# Side-chain swaps in a minibinder against the toxin RelE

The binder covers a surface of RelE where strands rich in aromatic residues meet several helices and a lysine-rich loop. Hydrophobic side chains lie there among many acidic ones. RelE is an addiction module toxin from Enterobacterales, and the 63-residue minibinder meets it with its second and third helices and the loop between them. All structures and effects on binding are computed, and none has been tested by experiment.

Target sequence: MGVYLTPEFDAERRRLGITDKILCKTARKVFSGLKGSQLGKFTYKRRMALPKVSERDGARSIIFFNDGEHLYFFYLYAKSSLTKKKGKEIEDAEIDIFCSIASDFIEMDESRIKALLEEKELFEVNCDE

Starting binder: NIEKEIEEALEELKELRKSDPERTEKIYKAFKEASKKHSGRYALQFLTLGVRYLRQKQKEKNQ

Computed backbone of the complex, before any changes:
């Protein structure tokens, strides 16, 4: 089971100070079954801490995951980026897009993943110790 | 500048609309919803991910 990021996620996590160590800790929790709030098929919202900020007040990642397969960190926002308090953080129209993309990511075979890595369209996180 | 980056991504979306109007319209509508709730950086990230996804789908159809 590998851990992958989109380029947009990688850029944003670096802006927010989210290290590989934090990503790997989150991935281990997901692999153990602590997937966060399910938004739809293969699609979860997972809380993440920011430097000096608790998980509750920090960041949210949109992840794609199927049990026993790879984890994809797709999209990332800080809770402080929310300009409105009412309603859902993520609307149904956004969820529909996430779920459509999630299915494609989960269905990728290893050769497709390798091609995306070579093209810099996907990045891998090494979660060794 | 985030506003300039959003304008550039929307121009790319216009081009992608030609090959995949249905997905493009859904992404544009979702981008508009994201813009109402989040700062421009959030909306930009959503939009650039959508554009990247559409480009990848276009490459797959090039057979």
């Amino acid at each position: 089971m590998g851990v992958y990021l989109t380029p947009e996620f990688d850029a944003e996590r670096r802006r927010l100070g989210i290290t590989d160590k934090i990503l790997c800790k989150t991935a281990r929790k997901v692999f153990s079954g602590l997937k966060g709030s399910q938004l739809g098929k293969f699609t979860y919202k997972r809380r993440m801490a920011l430097p000096k900020v608790s998980e509750r007040d920090g960041a949210r990642s949109i992840i794609f995951f199927n049990d026993g397969e790879h984890l994809y960190f797709f999209y990332l926002y800080a809770k402080s980026s929310l300009t409105k308090k009412k309603g859902k953080e993520i609307e149904d129209a956004e969820i529909d897009i996430f779920c459509s993309i999630a299915s494609d990511f989960i269905e990728m075979d290893e050769s497709r993943i390798k091609a995306l890595l070579e093209e810099k369209e996907l990045f891998e996180v090494n979660c060794d110790e | 500048n985030i506003e300039k980056e959003i304008e550039e991504a929307l121009e790319e979306l216009k081009e992608l609309r030609k090959s995949d109007p249905e997905r493009t319209e859904k992404i544009y509508k979702a981008f508009k919803e994201a813009s109402k709730k989040h700062s421009g950086r959030y909306a930009l990230q959503f939009l650039t991910l959508g554009v990247r996804y559409l480009r990848q789908k276009q490459k797959e159809k090039n057979q």

## 1. E33M and F46L

Binder residue E33, in helix 2, rests against the target's E91, while F46, in helix 3, sits among the target's Y75, E94, I97 and F98. The E33M/F46L variant is dropped, as it is predicted to bind far worse. M33 keeps the E91 contact, but the smaller L46 loses E94 and I97. That lost packing may matter in this background, although the paired swaps leave the cause open.

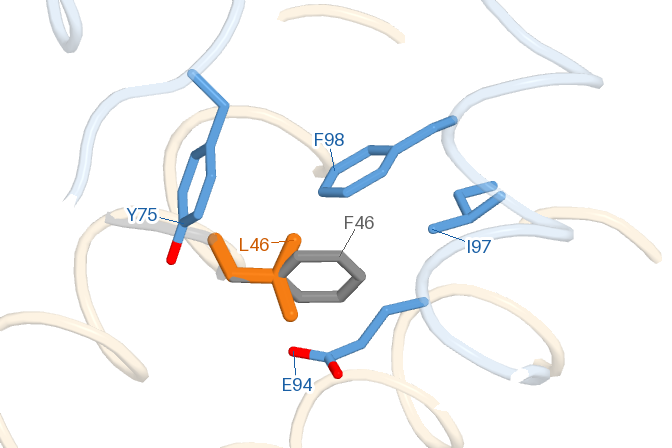
F46L beside target Y75, E94, I97 and F98, with the old side chain gray, the new one orange and target residues blue. Here and below, any dashes link polar atoms that lie close in one sampled model; the text counts only contacts that most of the models share.

## 2. I27E, H38R and R41E

I27 in helix 2 touches target I97. H38, in the loop, lies against target Y77 and L82 and hydrogen-bonds to S81, and R41 in helix 3 pairs with target E12 beside R15. In silico, I27E, H38R and R41E together should greatly lower affinity. E27 still touches I97, R38 trades the histidine's contacts for a salt bridge to target E94, and E41 has no lasting partner. Lost loop packing and a charge placed against hydrophobic I97 are both plausible costs.

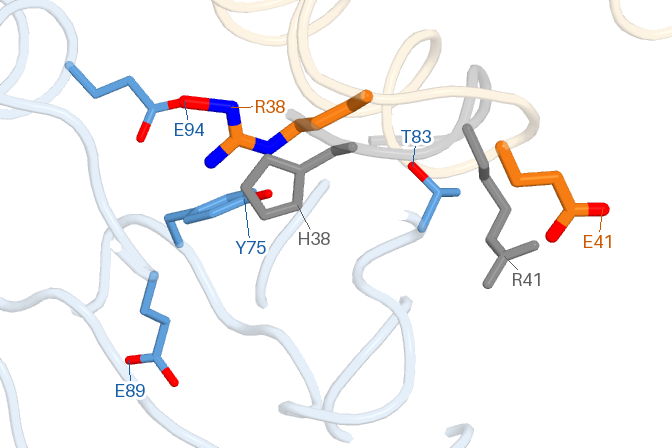
H38R and R41E with target Y75, T83, E89 and E94, the old binder superposed on the new pose.

## 3. I27N and A30L

Both swaps fall in helix 2, where I27 meets target I97 and A30 meets target A93 and E94. In the I27N/A30L variant, predicted recognition of the target is much poorer. N27 gives up its contact, L30 touches A93 and I97, and binder F46 loses E94. Leucine may be too bulky where the helices approach, though the polar asparagine could also contribute.

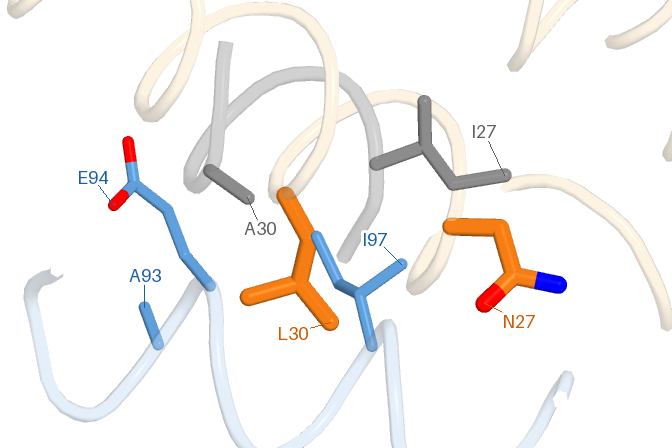
A30L and I27N with target A93, E94 and I97.

## 4. K26R and Y53H

K26 in helix 2 only grazes target I97. Y53 in helix 3 lies against target I101 and D104 and hydrogen-bonds to the latter. The K26R/Y53H variant's predicted affinity increases, and it becomes the best design so far. R26 forms a salt bridge with target D96, while H53 preserves the tyrosine's contacts. The new ion pair, helped by arginine's reach, is the likelier source of the gain, but neither swap is tested alone.

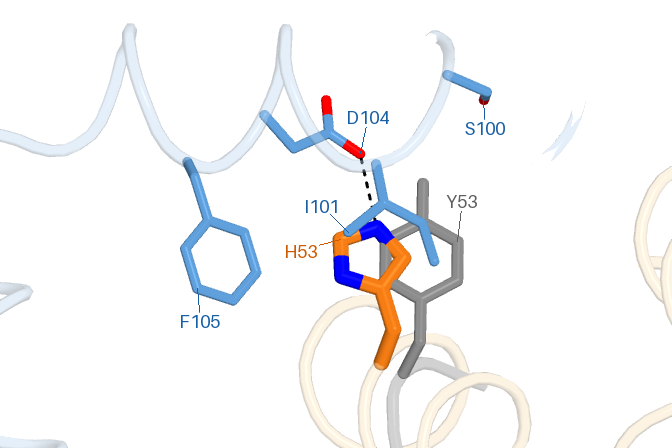
Y53H with target S100, I101, D104 and F105.

## 5. Y42D, F46L and T48S

In helix 3, Y42 now lies against target E12, L76, Y77 and S81, with hydrogen bonds to E12, Y75 and A78. F46 touches target Y75, E94, I97 and F98, and T48 hydrogen-bonds to target E8. The Y42D/F46L/T48S variant is predicted to bind better, and all three swaps are carried forward.

D42 keeps the backbone bond to Y75 and gains a hydrogen bond to S81, despite sitting near the like-charged E12. L46 touches Y75, E94 and F98, and S48 retains the bond to E8. The S81 bond may help, but the contacts do not clearly explain the gain. F46L also appears in step 1, so its outcome depends on what accompanies it.

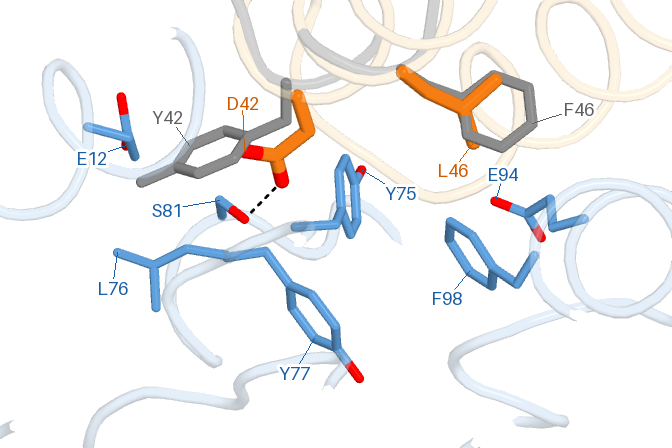
Y42D and F46L with target E12, Y75, L76, Y77, S81, E94 and F98.

## 6. K37D, L49A and Q56N

K37, ending helix 2, hydrogen-bonds to the target loop at T83, K86 and K88 and pairs with E91. In helix 3, L49 covers target T6, E8, F74 and Y75, and Q56 bonds to target R112 and E121. In silico, K37D, L49A and Q56N should leave affinity about the same, and they are not kept. D37 holds T83 through its backbone but sits near acidic E91 and E94. A49 still reaches E8 and F74, and N56 bonds to R112 and E121. The surviving backbone bonds may explain why the charge reversal is tolerated.

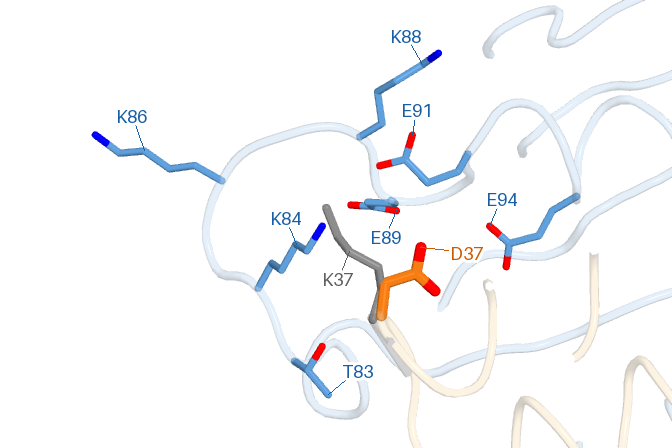
K37D with target T83, K84, K86, K88, E91 and E94.

## 7. R26S and A30Y

R26 pairs with target D96, and A30 lies against target E94 and I97. In the R26S/A30Y variant, modelled recognition is far poorer. S26 loses the salt bridge, Y30 touches only I97, and binder K29 and E33 come away from target A93. The large ring probably disturbs the seating of helix 2, and the missing ion pair may add to the cost.

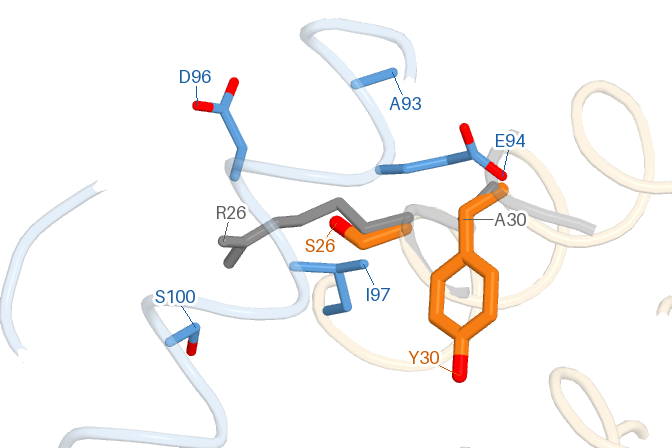
A30Y and R26S with target A93, E94, D96, I97 and S100.

## 8. S48F and R55A

S48 hydrogen-bonds to target E8, whereas R55, further along helix 3, has no persistent partner. The S48F/R55A variant's computed affinity decreases sharply. F48 touches E8 but cannot hydrogen-bond to it, and A55 stays clear of the target. A ring likely suits this carboxylate less well than a hydroxyl does, and removing a positive charge may also matter against an acidic surface.

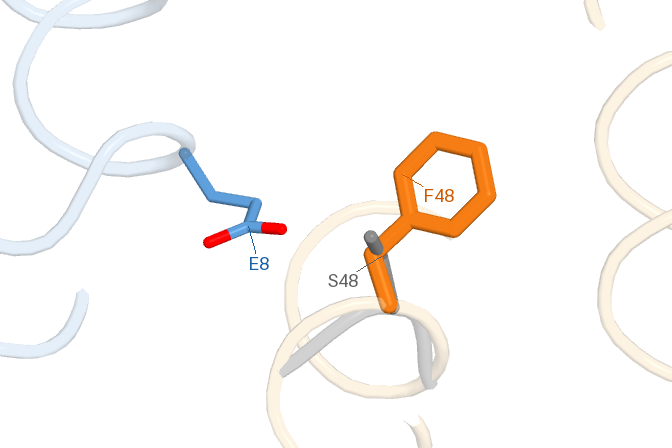
S48F with target E8.

## 9. H38L, L49F and R55L

H38 lies against target Y77 and L82 and bonds to the backbone of E89. L49 covers the patch around target F74, and R55 makes no regular contact. The H38L/L49F/R55L variant is dropped, being predicted to bind far worse. No reliable placement on the target emerges, so new contacts cannot be assigned. Loss of the histidine's polar ring, crowding at 49 and lost charge at 55 are all possible causes.

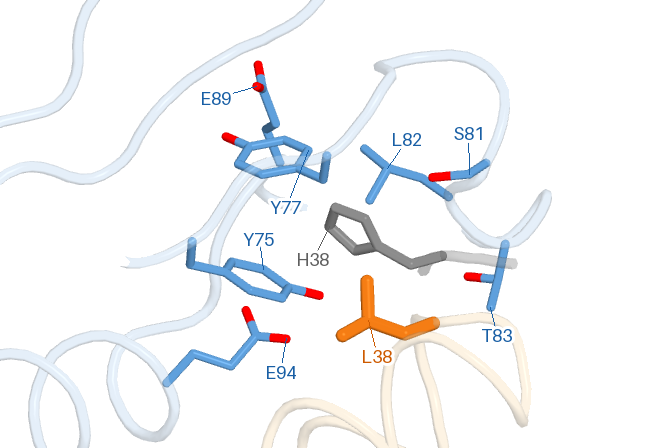
H38L with target Y75, Y77, S81, L82 and E89.

## 10. I2V, K36R and Q56N

I2 in helix 1 has no stable target contact. K36 in helix 2 bonds to target T83 through its backbone, and Q56 meets target R112, L116 and E121. In silico, I2V, K36R and Q56N should scarcely alter affinity, and they are not kept. V2 remains free, R36 holds T83 while approaching the target's like-charged K84, and N56 loses L116 but bonds to R112 and E121. These conservative swaps appear to preserve the main interactions.

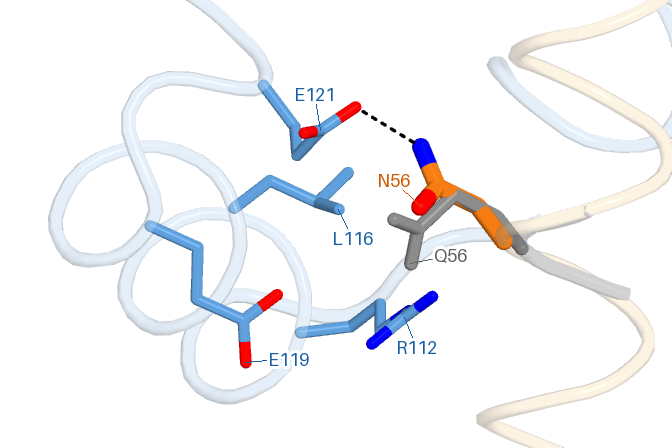
Q56N with target R112, L116, E119 and E121.

## 11. R55K and E60D

R55 has no fixed partner, and E60, late in helix 3, pairs with target R112. In the R55K/E60D variant, predicted recognition is intact, and the best design so far stands. K55 also lacks a partner, and the shorter D60 still forms the salt bridge. Conserving both charges probably explains the tolerance.

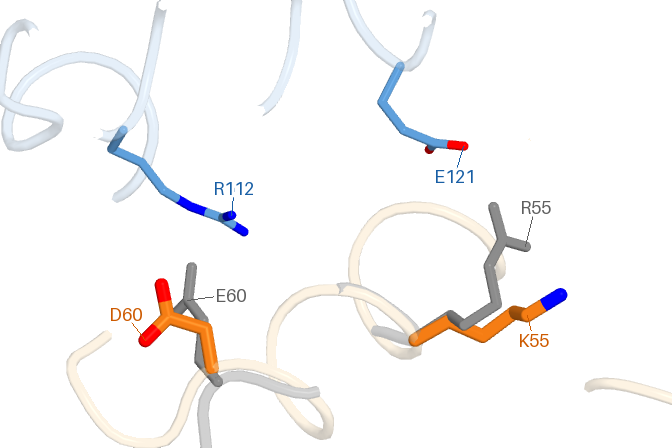
E60D and R55K with target R112 and E121.

## 12. I27V and Q45F

I27 now only brushes target I97. Q45 in helix 3 lies against target E8 and Y75 and hydrogen-bonds to the backbone of L76. The I27V/Q45F variant's predicted affinity decreases. V27 changes little, while F45 spreads over target E8, F9, E12, Y75 and L76. The L76 bond disappears, as does that between binder S48 and target E8, suggesting that broader packing does not repay the lost polar pairing.

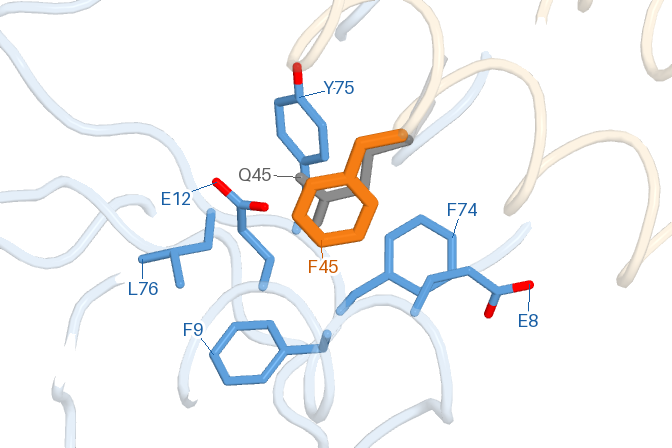
Q45F with target E8, F9, E12, F74, Y75 and L76.

## 13. K37D, L49A and Q58I

K37 grips the target loop and its E91, L49 covers the patch around target F74, and Q58 in helix 3 has no lasting contact. The K37D/L49A/Q58I variant brings no clear gain or loss in predicted binding and is set aside. D37 keeps its backbone bonds to target T83 and here pairs with K84, perhaps offsetting repulsion from E91 and E94. A49 again retains target E8 and F74, and I58 finds no partner.

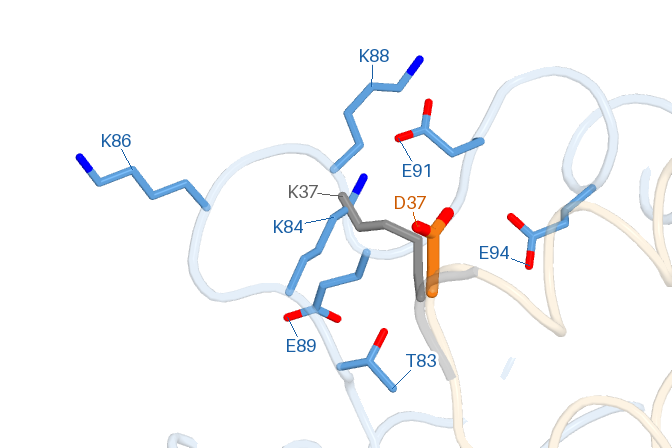
K37D with target T83, K84, E89, E91 and E94.

## 14. I27K, K37M and R55G

I27 grazes target I97, K37 holds the target loop and E91, and R55 is unpaired. In silico, I27K, K37M and R55G should lower affinity substantially. K27 lies against I97 and pairs with target D104, while M37 keeps the bonds to target T83 and touches E91 and E94. Since other variants tolerate losing K37, its loss alone is an unlikely cause. Glycine at 55 may weaken helix 3, or lysine at 27 may shift helix 2, whose contacts with target A93 disappear.

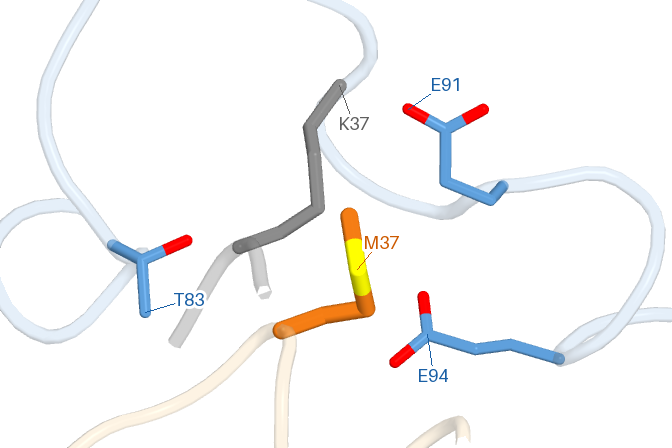
K37M with target T83, E91 and E94, the old binder superposed on the new pose.

## 15. A30V, K36D and E60W

A30 sits against target E94 and I97, the K36 backbone bonds to target T83, and E60 pairs with target R112. In the A30V/K36D/E60W variant, computed recognition is much poorer. V30 adds target A93, D36 keeps the backbone bond, and W60 rests on target M108 and R112 without a salt bridge. Binder R26 also loses target D96, hinting that even valine displaces helix 2, although the other swaps may share the cost.

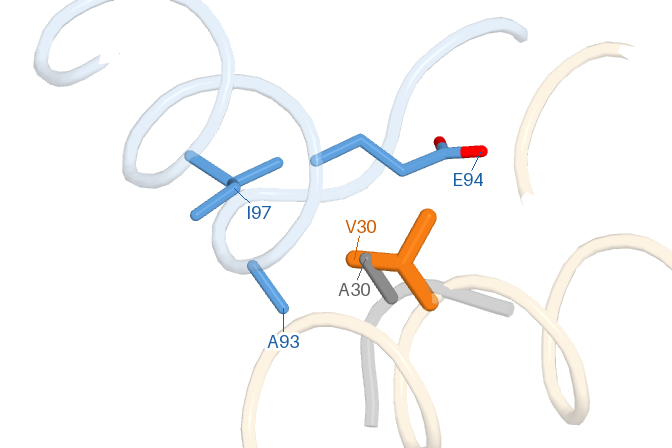
A30V with target A93, E94 and I97.

## 16. R26D, R41L and R52M

R26 pairs with target D96, R41 lies against target R15, and R52 in helix 3 bridges target E8 and E121 beside P7. The R26D/R41L/R52M variant's predicted affinity decreases steeply. Its position on the target is too uncertain to describe contacts. Removing these arginines and placing an acid opposite D96 probably spoils the match of charges.

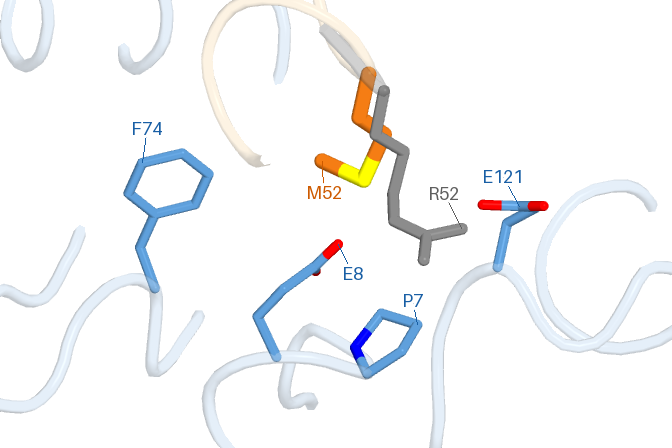
R52M with target P7, E8, F74 and E121.

## 17. K37N, G40P and Q56N

K37 bonds to the target loop and E91, G40 begins helix 3 without a regular contact, and Q56 bonds to target R112 and E121. The K37N/G40P/Q56N variant shows no clear gain or loss in predicted binding and is not kept. N37 retains the backbone bonds to target T83 and adds a hydrogen bond to K84, while N56 still bonds to R112 and E121. P40 has no partner and is plausibly tolerated because proline fits the start of a helix.

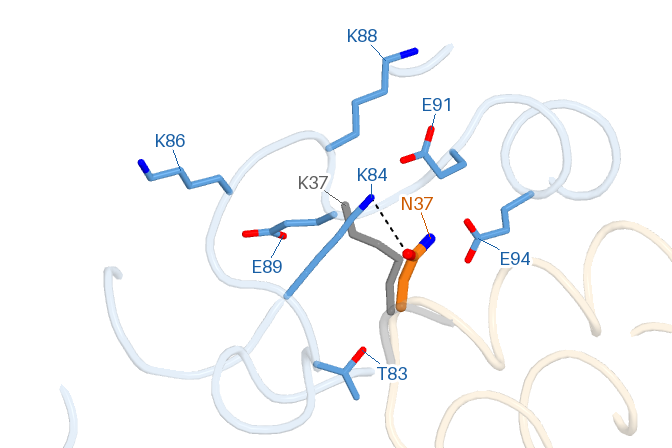
K37N with target T83, K84, K86, K88 and E91.

## The resulting design and what RelE favors

The best design overall comes from step 5. It carries K26R, Y42D, F46L, T48S and Y53H and is predicted to bind far better than the starting binder.

Final binder: NIEKEIEEALEELKELRKSDPERTERIYKAFKEASKKHSGRDALQLLSLGVRHLRQKQKEKNQ

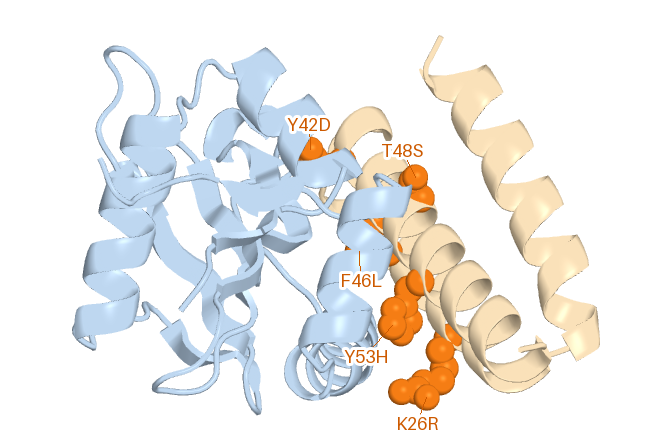
The final complex, with the target pale blue, the binder pale orange and side chains that differ from the start as orange spheres.

Every step combines swaps, so preferences at single positions are inferences. Along binder helix 3, the predictions favor a hydrophobic residue at 46 against target Y75 and F98, flanked by polar partners: aspartate at 42 for target S81, glutamine at 45 for the L76 backbone and a small hydroxyl at 48 for E8. Further along, they favor arginine at 52 between target E8 and E121, a hydrogen-bonding ring at 53 for D104 and an acid at 60 for R112. In helix 2 and the loop, they favor arginine at 26 facing target D96, alanine at 30 and histidine at 38 against target Y77 and L82.

Binder position 37 holds target T83 through its backbone and accepts lysine, aspartate or asparagine, while 49 and 56 tolerate shorter side chains. The predictions argue against anything larger than alanine at 30, aromatic rings at 45 or 48, polar replacements at 27 and removal of the arginines at 26, 41 and 52. They also favor keeping a positive charge at 55, even though it makes no lasting contact with the target.